Side-chain replacements in a minibinder against a gammaproteobacterial ACR family protein

The target was an ACR family protein from Gammaproteobacteria.

Target sequence: MPRLLRRLAVLTALLLGSGLAAASDHWVELAGERFQVEIAATEAQRARGLMYRERLEPGHGMLFIHDWFGPQAYWMKNTRIPLDILYFDEQRRLVSQHRDVPPCRTRDCPVYPSGAPARYVLELNAGEAARLGVAEGAELRFGPGIPAAAE

Starting binder sequence: DELEEEVMNFTFQLMPVVMKQNPDYQITGVEPELEDKDDVLVLIVTIDLVNEDGEEKEIKYRVNGYFQ

Every gain, loss or absence of change described here is a computational estimate, and the structures too were modelled rather than measured.

1. The binder replacements L14Y/Q21S/D38T/Y61R gave a far lower predicted affinity than the starting design. The variant could not be placed reliably on the target, leaving only the old contacts to interpret. In the binder's first helix, L14 had rested against target P113 and Q21 had hydrogen-bonded to the backbone of target G115, while loop residue D38 only grazed target E43. Binder Y61, on the third strand, had lain against target P71, Q72 and P113 and also bonded to the G115 backbone. Exchanging that ring for a flexible, charged chain was plausibly costly, but its share cannot be separated from the rest.

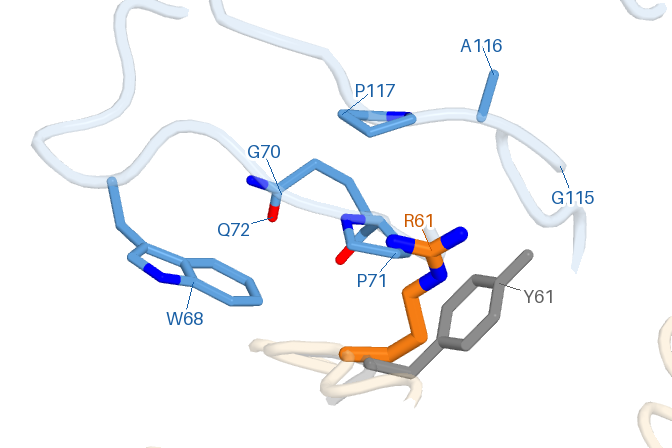
Y61R laid onto the earlier pose near target P71, Q72 and G115, with the old side chain gray, the new one orange and target residues blue. Dashes in these pictures mark polar contacts in a single prediction; a bond that most other predictions lack is treated as absent in the text.

2. With E2N/Y66W, predicted affinity was essentially unchanged, and the starting design remained the current lead. In the binder's helix, N2 hydrogen-bonded to target R107, which E2 had hardly reached. Binder W66 settled against target W75, whereas the original loop tyrosine had only brushed A47, W75 and K77. Meanwhile, binder N64 lost a hydrogen bond to the backbone of target A73, which may have offset these gains.

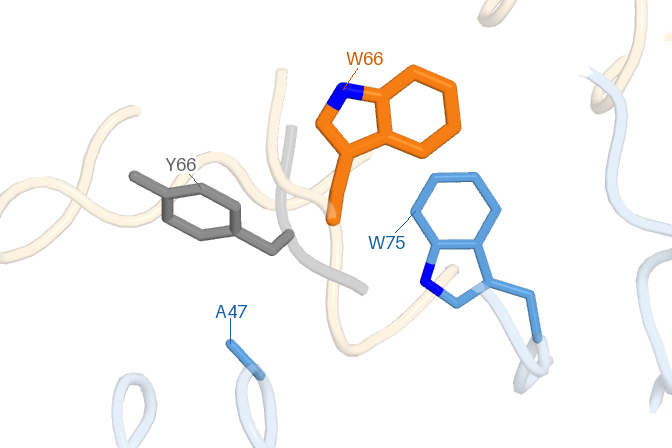
Y66W beside target A47 and W75.

3. The V17I variant was expected to be a weaker binder than the current lead. At this helix position, both valine and isoleucine lay against target P113. The additional carbon found no new partner, and the contacts do not explain the decline.

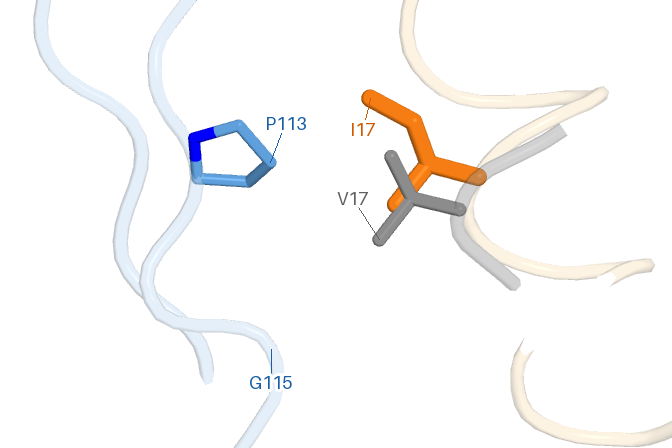
V17I with target P113 and G115.

4. Predicted affinity was lower with K37D. On the binder's first strand, the lysine had lain alongside target E43. Aspartate kept that contact but brought a negative charge close to the glutamate's own. As this was the only replacement, repulsion between the carboxylates is a reasonable explanation.

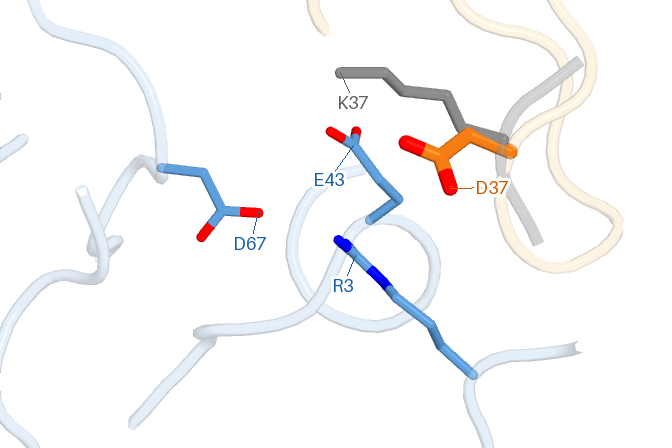
K37D with target R3, E43 and D67.

5. E2D/K37L/R62Y/Y66R was expected to bind much more weakly, and no dependable model of its complex emerged. Binder E2 and Y66 had been peripheral, but K37 had contacted target E43. Binder R62, on the third strand, had formed salt bridges with target E43 and D67, leaned on W68 and paired its backbone with those of P71 and A73. Removing both positive charges facing this acidic patch may have hurt, although none of the replacements was tested alone.

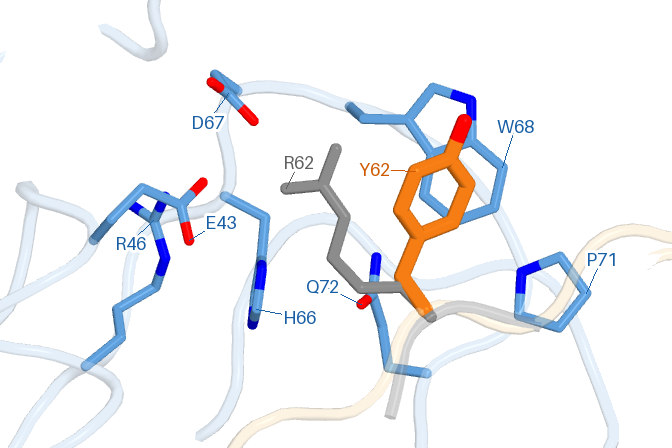
R62Y superimposed on the earlier pose, among target E43, D67, W68 and P71.

6. The single replacement Q13F lowered predicted affinity sharply. From the binder's helix, the glutamine had hydrogen-bonded to the backbone of target C109 and V111 while lying against P110 and V111. With phenylalanine, the binding arrangement became uncertain. A phenyl ring can cover nonpolar surface but cannot replace an amide's hydrogen bonds, so the likely problem was a lost polar anchor, perhaps compounded by bulk.

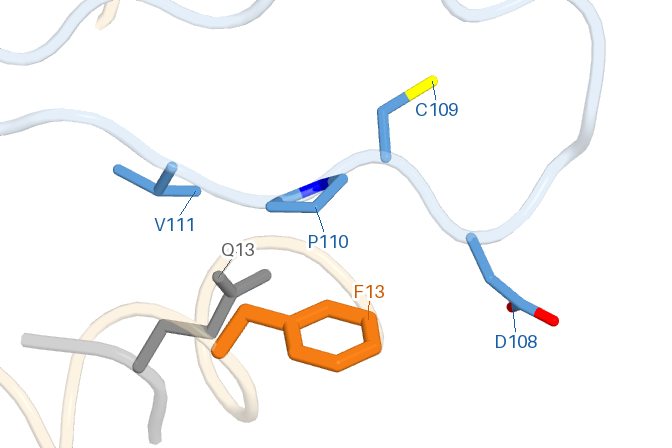
Q13F beside target D108, C109, P110 and V111.

7. For K37A/I59F, predicted affinity was far below that of the current lead. Binder A37 still touched target E43, though without a complementary charge. On the third strand, F59 made fuller contact with target P71 than isoleucine had, and binder D38 gained contact with target A44. However, binder Y61 lost its contact with target P113 and its bond to the G115 backbone, and binder R62 lost its backbone bond to target P71. The new ring may have gained its contact by displacing the strand, though the missing lysine could also have contributed.

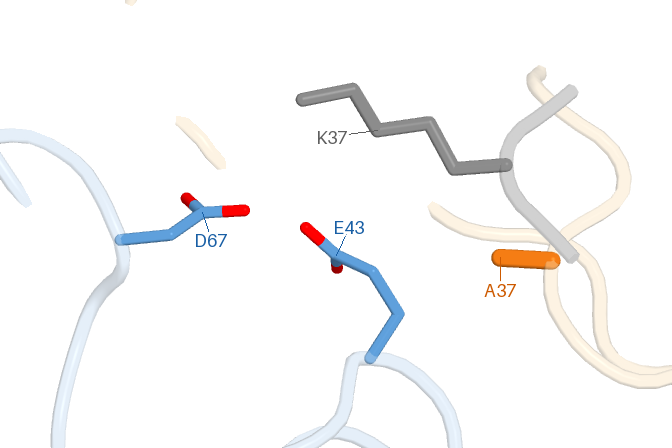
K37A with target E43 and D67.

8. E6T raised predicted affinity, and this variant became the current lead. The glutamate in the binder's helix had formed a salt bridge with target K77, whereas threonine sat against target W75. Binder Q13 also gave up its bond to the backbone of target C109. A small, partly nonpolar side chain against the indole was apparently worth more than these polar contacts, which is reasonable because exposed salt bridges compete with water and often contribute little.

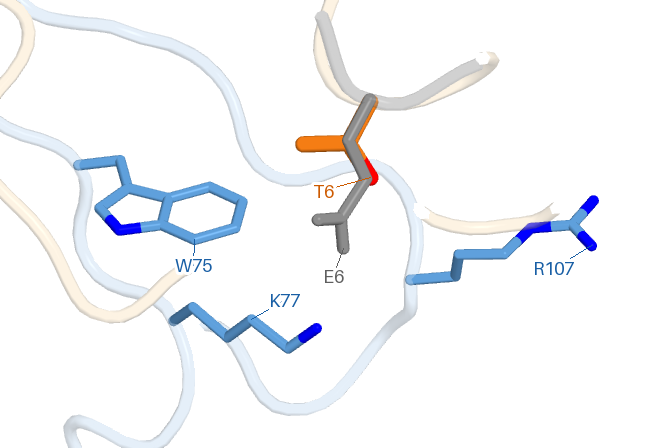
E6T near target W75, K77 and R107.

9. Adding T6D/V63M to the new lead gave a much lower predicted affinity. Binder D6 stayed against target W75 and formed salt bridges with K77 and R107. Binder E2 gained a backbone hydrogen bond to target R107, and Q13 recovered its bond to target C109. On the third strand, however, M63 scarcely reached target A73, against which the valine had rested. Poorer packing there, or the cost of desolvating aspartate beside an indole, may have outweighed the added polar contacts.

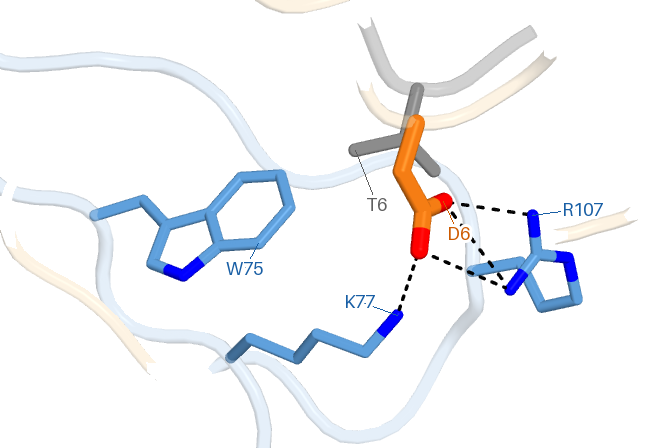
T6D near target W75, K77 and R107.

10. N64S/G65F, in the loop after the binder's third strand, was expected to be a weaker binder. N64 had hydrogen-bonded to target Q72 and the A73 backbone and lain against Y74. Serine instead bonded to target E43 and touched R46 and A47, while F65 rested on target W75. Binder F10, Q13 and V42 picked up contacts, but Y61 lost its bond to target G115, and R62 lost its backbone pairing with target P71 and A73. This suggests that the strand shifted and that the new contacts did not make up for it.

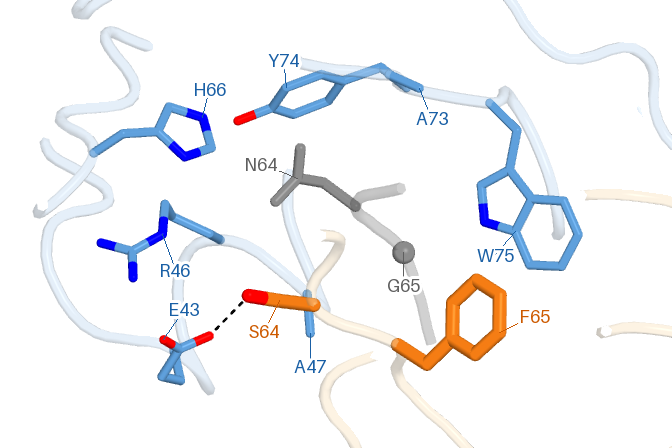
N64S/G65F among target E43, R46, A47, A73, Y74 and W75.

11. Predicted affinity fell steeply with E2D/L14A/G65V/Y66V, and the variant had no trustworthy placement. In the current lead, binder helix residues E2 and L14 had contacted target R107 and P113, respectively. In the loop, binder Y66 had met target M51, and G65 had skimmed target A47 and W75. Alanine and valine would cover less surface at positions 14 and 66, and valine at 65 would restrict the backbone more than glycine. Any of these effects could have mattered.

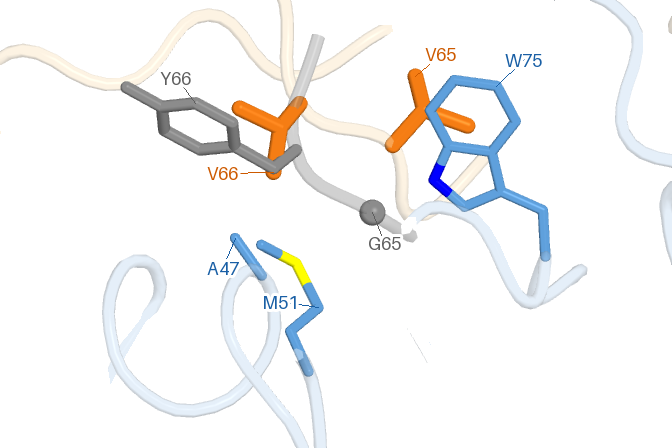
Y66V and G65V overlaid on the earlier pose, near target A47, M51 and W75.

12. The L14V/V40M/K60F/V63I variant was predicted to be a far weaker binder, and its position on the target was unresolved. Each original residue had had a target partner: P113 for L14 in the helix, A44 for V40 on the second strand, and W68 and A73 for K60 and V63 on the third. All the new side chains were hydrophobic, which suggests that nonpolar character was not enough without a suitable length and branching. Which replacement mattered most is unknown.

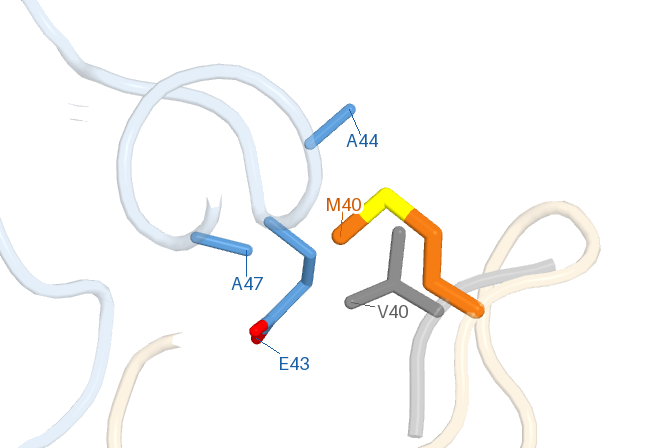
V40M laid onto the earlier pose beside target E43, A44 and A47.

13. F10H/K37R was expected to be a stronger binder and was carried forward with E6T. In the helix, H10 kept the phenylalanine's contacts with target W75 and V111 and added a hydrogen bond to the C109 backbone. On the first strand, R37 added a salt bridge to the existing contact with target E43. The backbones of binder N64 and G65 gained bonds to target W75, and V40 reached target A47, while binder Y66 and F67 lost contact with target M51 and W75, respectively. Both replacements preserved packing while adding a polar interaction, a plausible source of the gain, but neither can be credited alone.

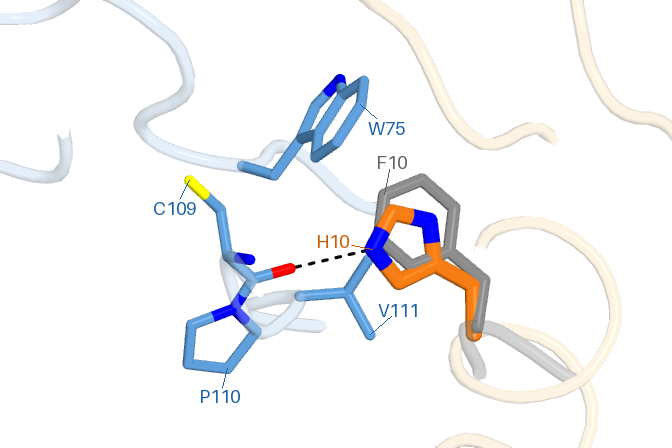
F10H with target W75, C109, P110 and V111.

14. With Q21H/Y61I/N64W/G65I, predicted affinity was much lower than for the current lead, and no reliable complex was obtained. Binder Q21 had touched target G115, and Y61 had spanned target P71, Q72, P113 and G115. Binder N64 had hydrogen-bonded to target Q72, A73 and W75, with the G65 backbone also bonding to W75. Isoleucine lacks the tyrosine's ring and hydroxyl, and bulky residues at 64 and 65 probably fitted poorly where the loop ran so close to the target.

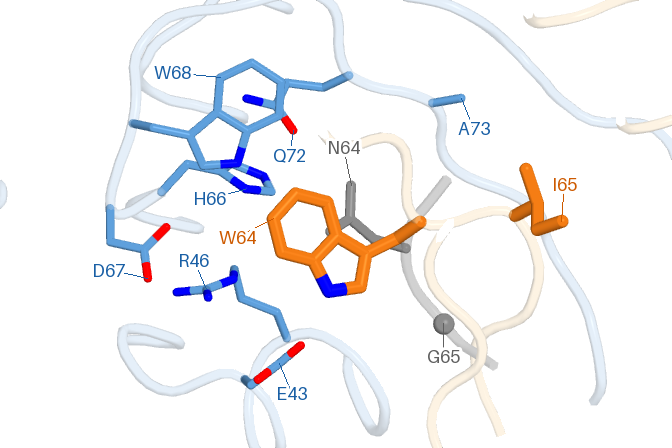
N64W/G65I among target E43, R46, H66, Q72 and A73.

15. Predicted affinity was higher for P16A/V17F/D38E/V42N, which became the current lead. In the binder's helix, F17 covered target G115 as well as P113. Loop residue E38 made fuller contact with target E43 despite their like charges, and second-strand N42 hydrogen-bonded to that glutamate, which valine had hardly touched. Position 16 had no persistent target contact before or after, although removing a proline may have steadied the helix. Binder L14 gained contact with target V111, Q21 a bond to the target G115 backbone, and R37 a salt bridge with target D67. In exchange, binder V40 and V63 lost contact with target A44 and A73, respectively, and N64 lost a bond to the A73 backbone. The gain belongs to the set as a whole.

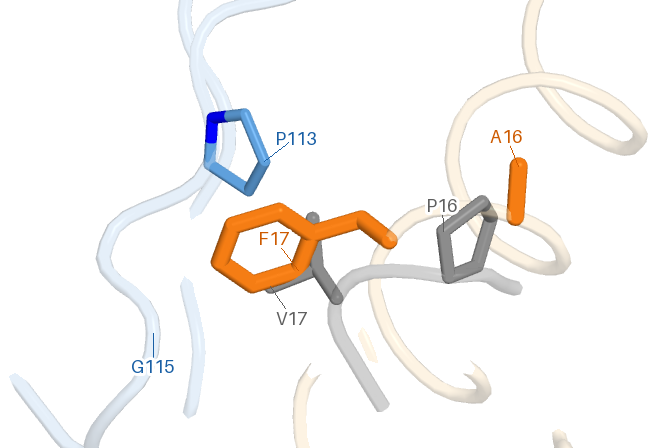
V17F and P16A with target P113 and G115.

16. E38A made no appreciable difference to predicted affinity and was not kept. Alanine in this binder loop still touched target E43, while binder V63 lost contact with target V111. The glutamate side chain therefore seemed dispensable, which hints that it was not the main source of the preceding gain.

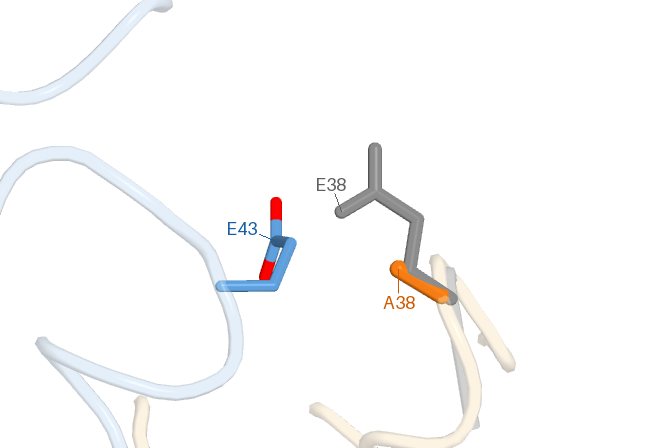
E38A beside target E43.

17. The H10D variant was expected to be a much weaker binder. Aspartate kept the helix in contact with target V111, but lost the histidine's contact with W75 and its bond to the C109 backbone. Binder V63 also parted from target V111, and the N64 backbone lost its bond to target W75. A ring at position 10 seems to support both its own contacts and those of its neighbours in a way that a short carboxylate cannot.

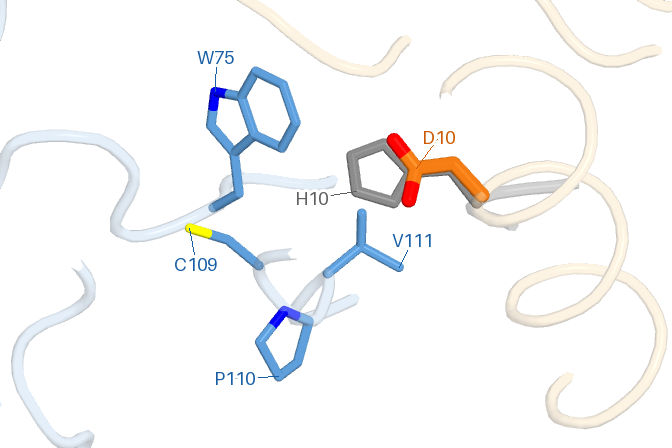
H10D with target W75, C109, P110 and V111.

18. L14F lowered predicted affinity. Phenylalanine at this helix position retained the leucine's contacts with target V111 and P113 and also reached A73, but the backbone of binder N64 lost its hydrogen bond to target W75. The larger ring may have nudged the binder's loop away from the target, costing more than the extra contact returned.

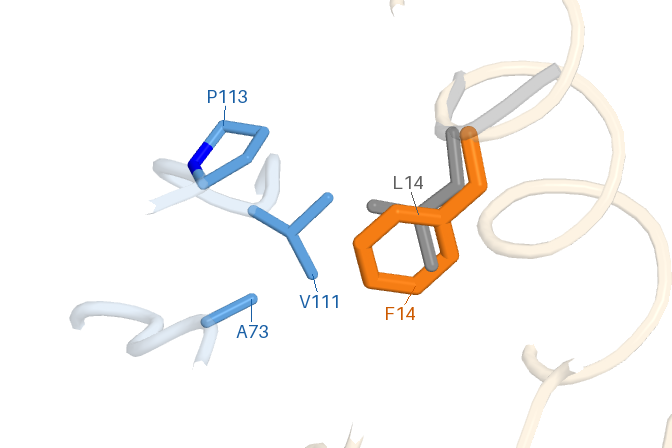
L14F among target A73, V111 and P113.

19. R62W left predicted affinity about level, and the current lead was retained. Tryptophan preserved the third strand's contact with target W68 and its backbone pairing with P71 and A73. The salt bridge to target D67 disappeared, as did the contact between binder V63 and target V111. Packing and backbone pairing thus appeared more important here than charge, at least with binder R37 also engaging target D67.

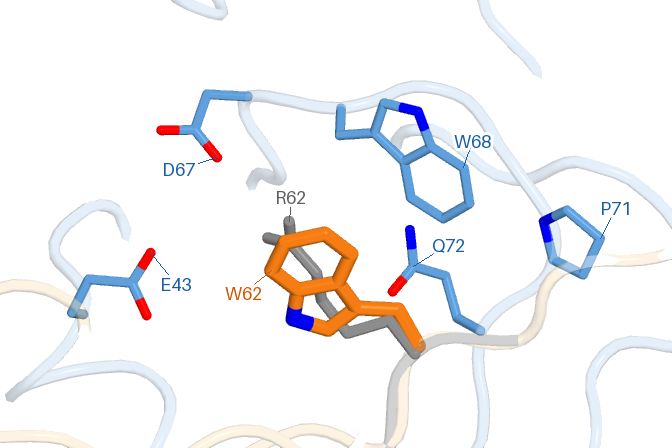
R62W with target E43, D67, W68, P71 and Q72.

The best design overall was variant 15, which carried E6T/F10H/P16A/V17F/K37R/D38E/V42N relative to the start. Its predicted affinity was far higher than that of the starting design, and its interface was modelled with confidence.

Final binder sequence: DELEETVMNHTFQLMAFVMKQNPDYQITGVEPELEDREDVLNLIVTIDLVNEDGEEKEIKYRVNGYFQ

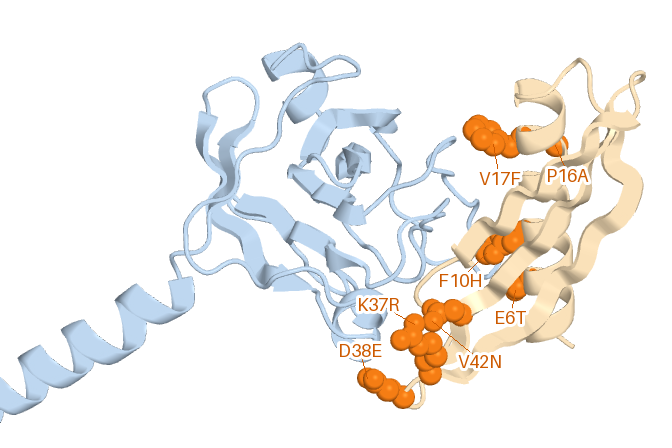
The whole final complex, with the target pale blue, the binder pale orange and side chains that differ from the start as orange spheres.

The predictions favor a binder whose helix covers target W75 and the stretch from C109 to G115, combining close packing with hydrogen bonds to the target's backbone. On the binder, that means a small, uncharged threonine at 6, a ring at 10 (histidine can also hydrogen-bond), glutamine at 13 and leucine at 14. Phenylalanine at 17 and glutamine at 21 extended the cover to target G115, although F17 was tested only with other replacements. Aspartate at 10, phenylalanine at 13 or 14, and isoleucine at 17 each lowered predicted affinity on its own.

They also favor keeping the binder's third strand and the following loop aligned with target P71 through W75. Tyrosine at 61, asparagine at 64 and glycine at 65 were retained throughout, and every combination that changed them was expected to bind more weakly. Position 62 accepted either arginine or tryptophan, both of which lay against target W68 and kept the backbone pairing. Facing the target's acidic E43 and D67, the favored design had a positive side chain at 37 and a hydrogen-bond donor at 42, while 38 tolerated alanine. The predictions argue against a negative charge at 37, and against added bulk that gains a local contact at the expense of the backbone hydrogen bonds along the strand and loop.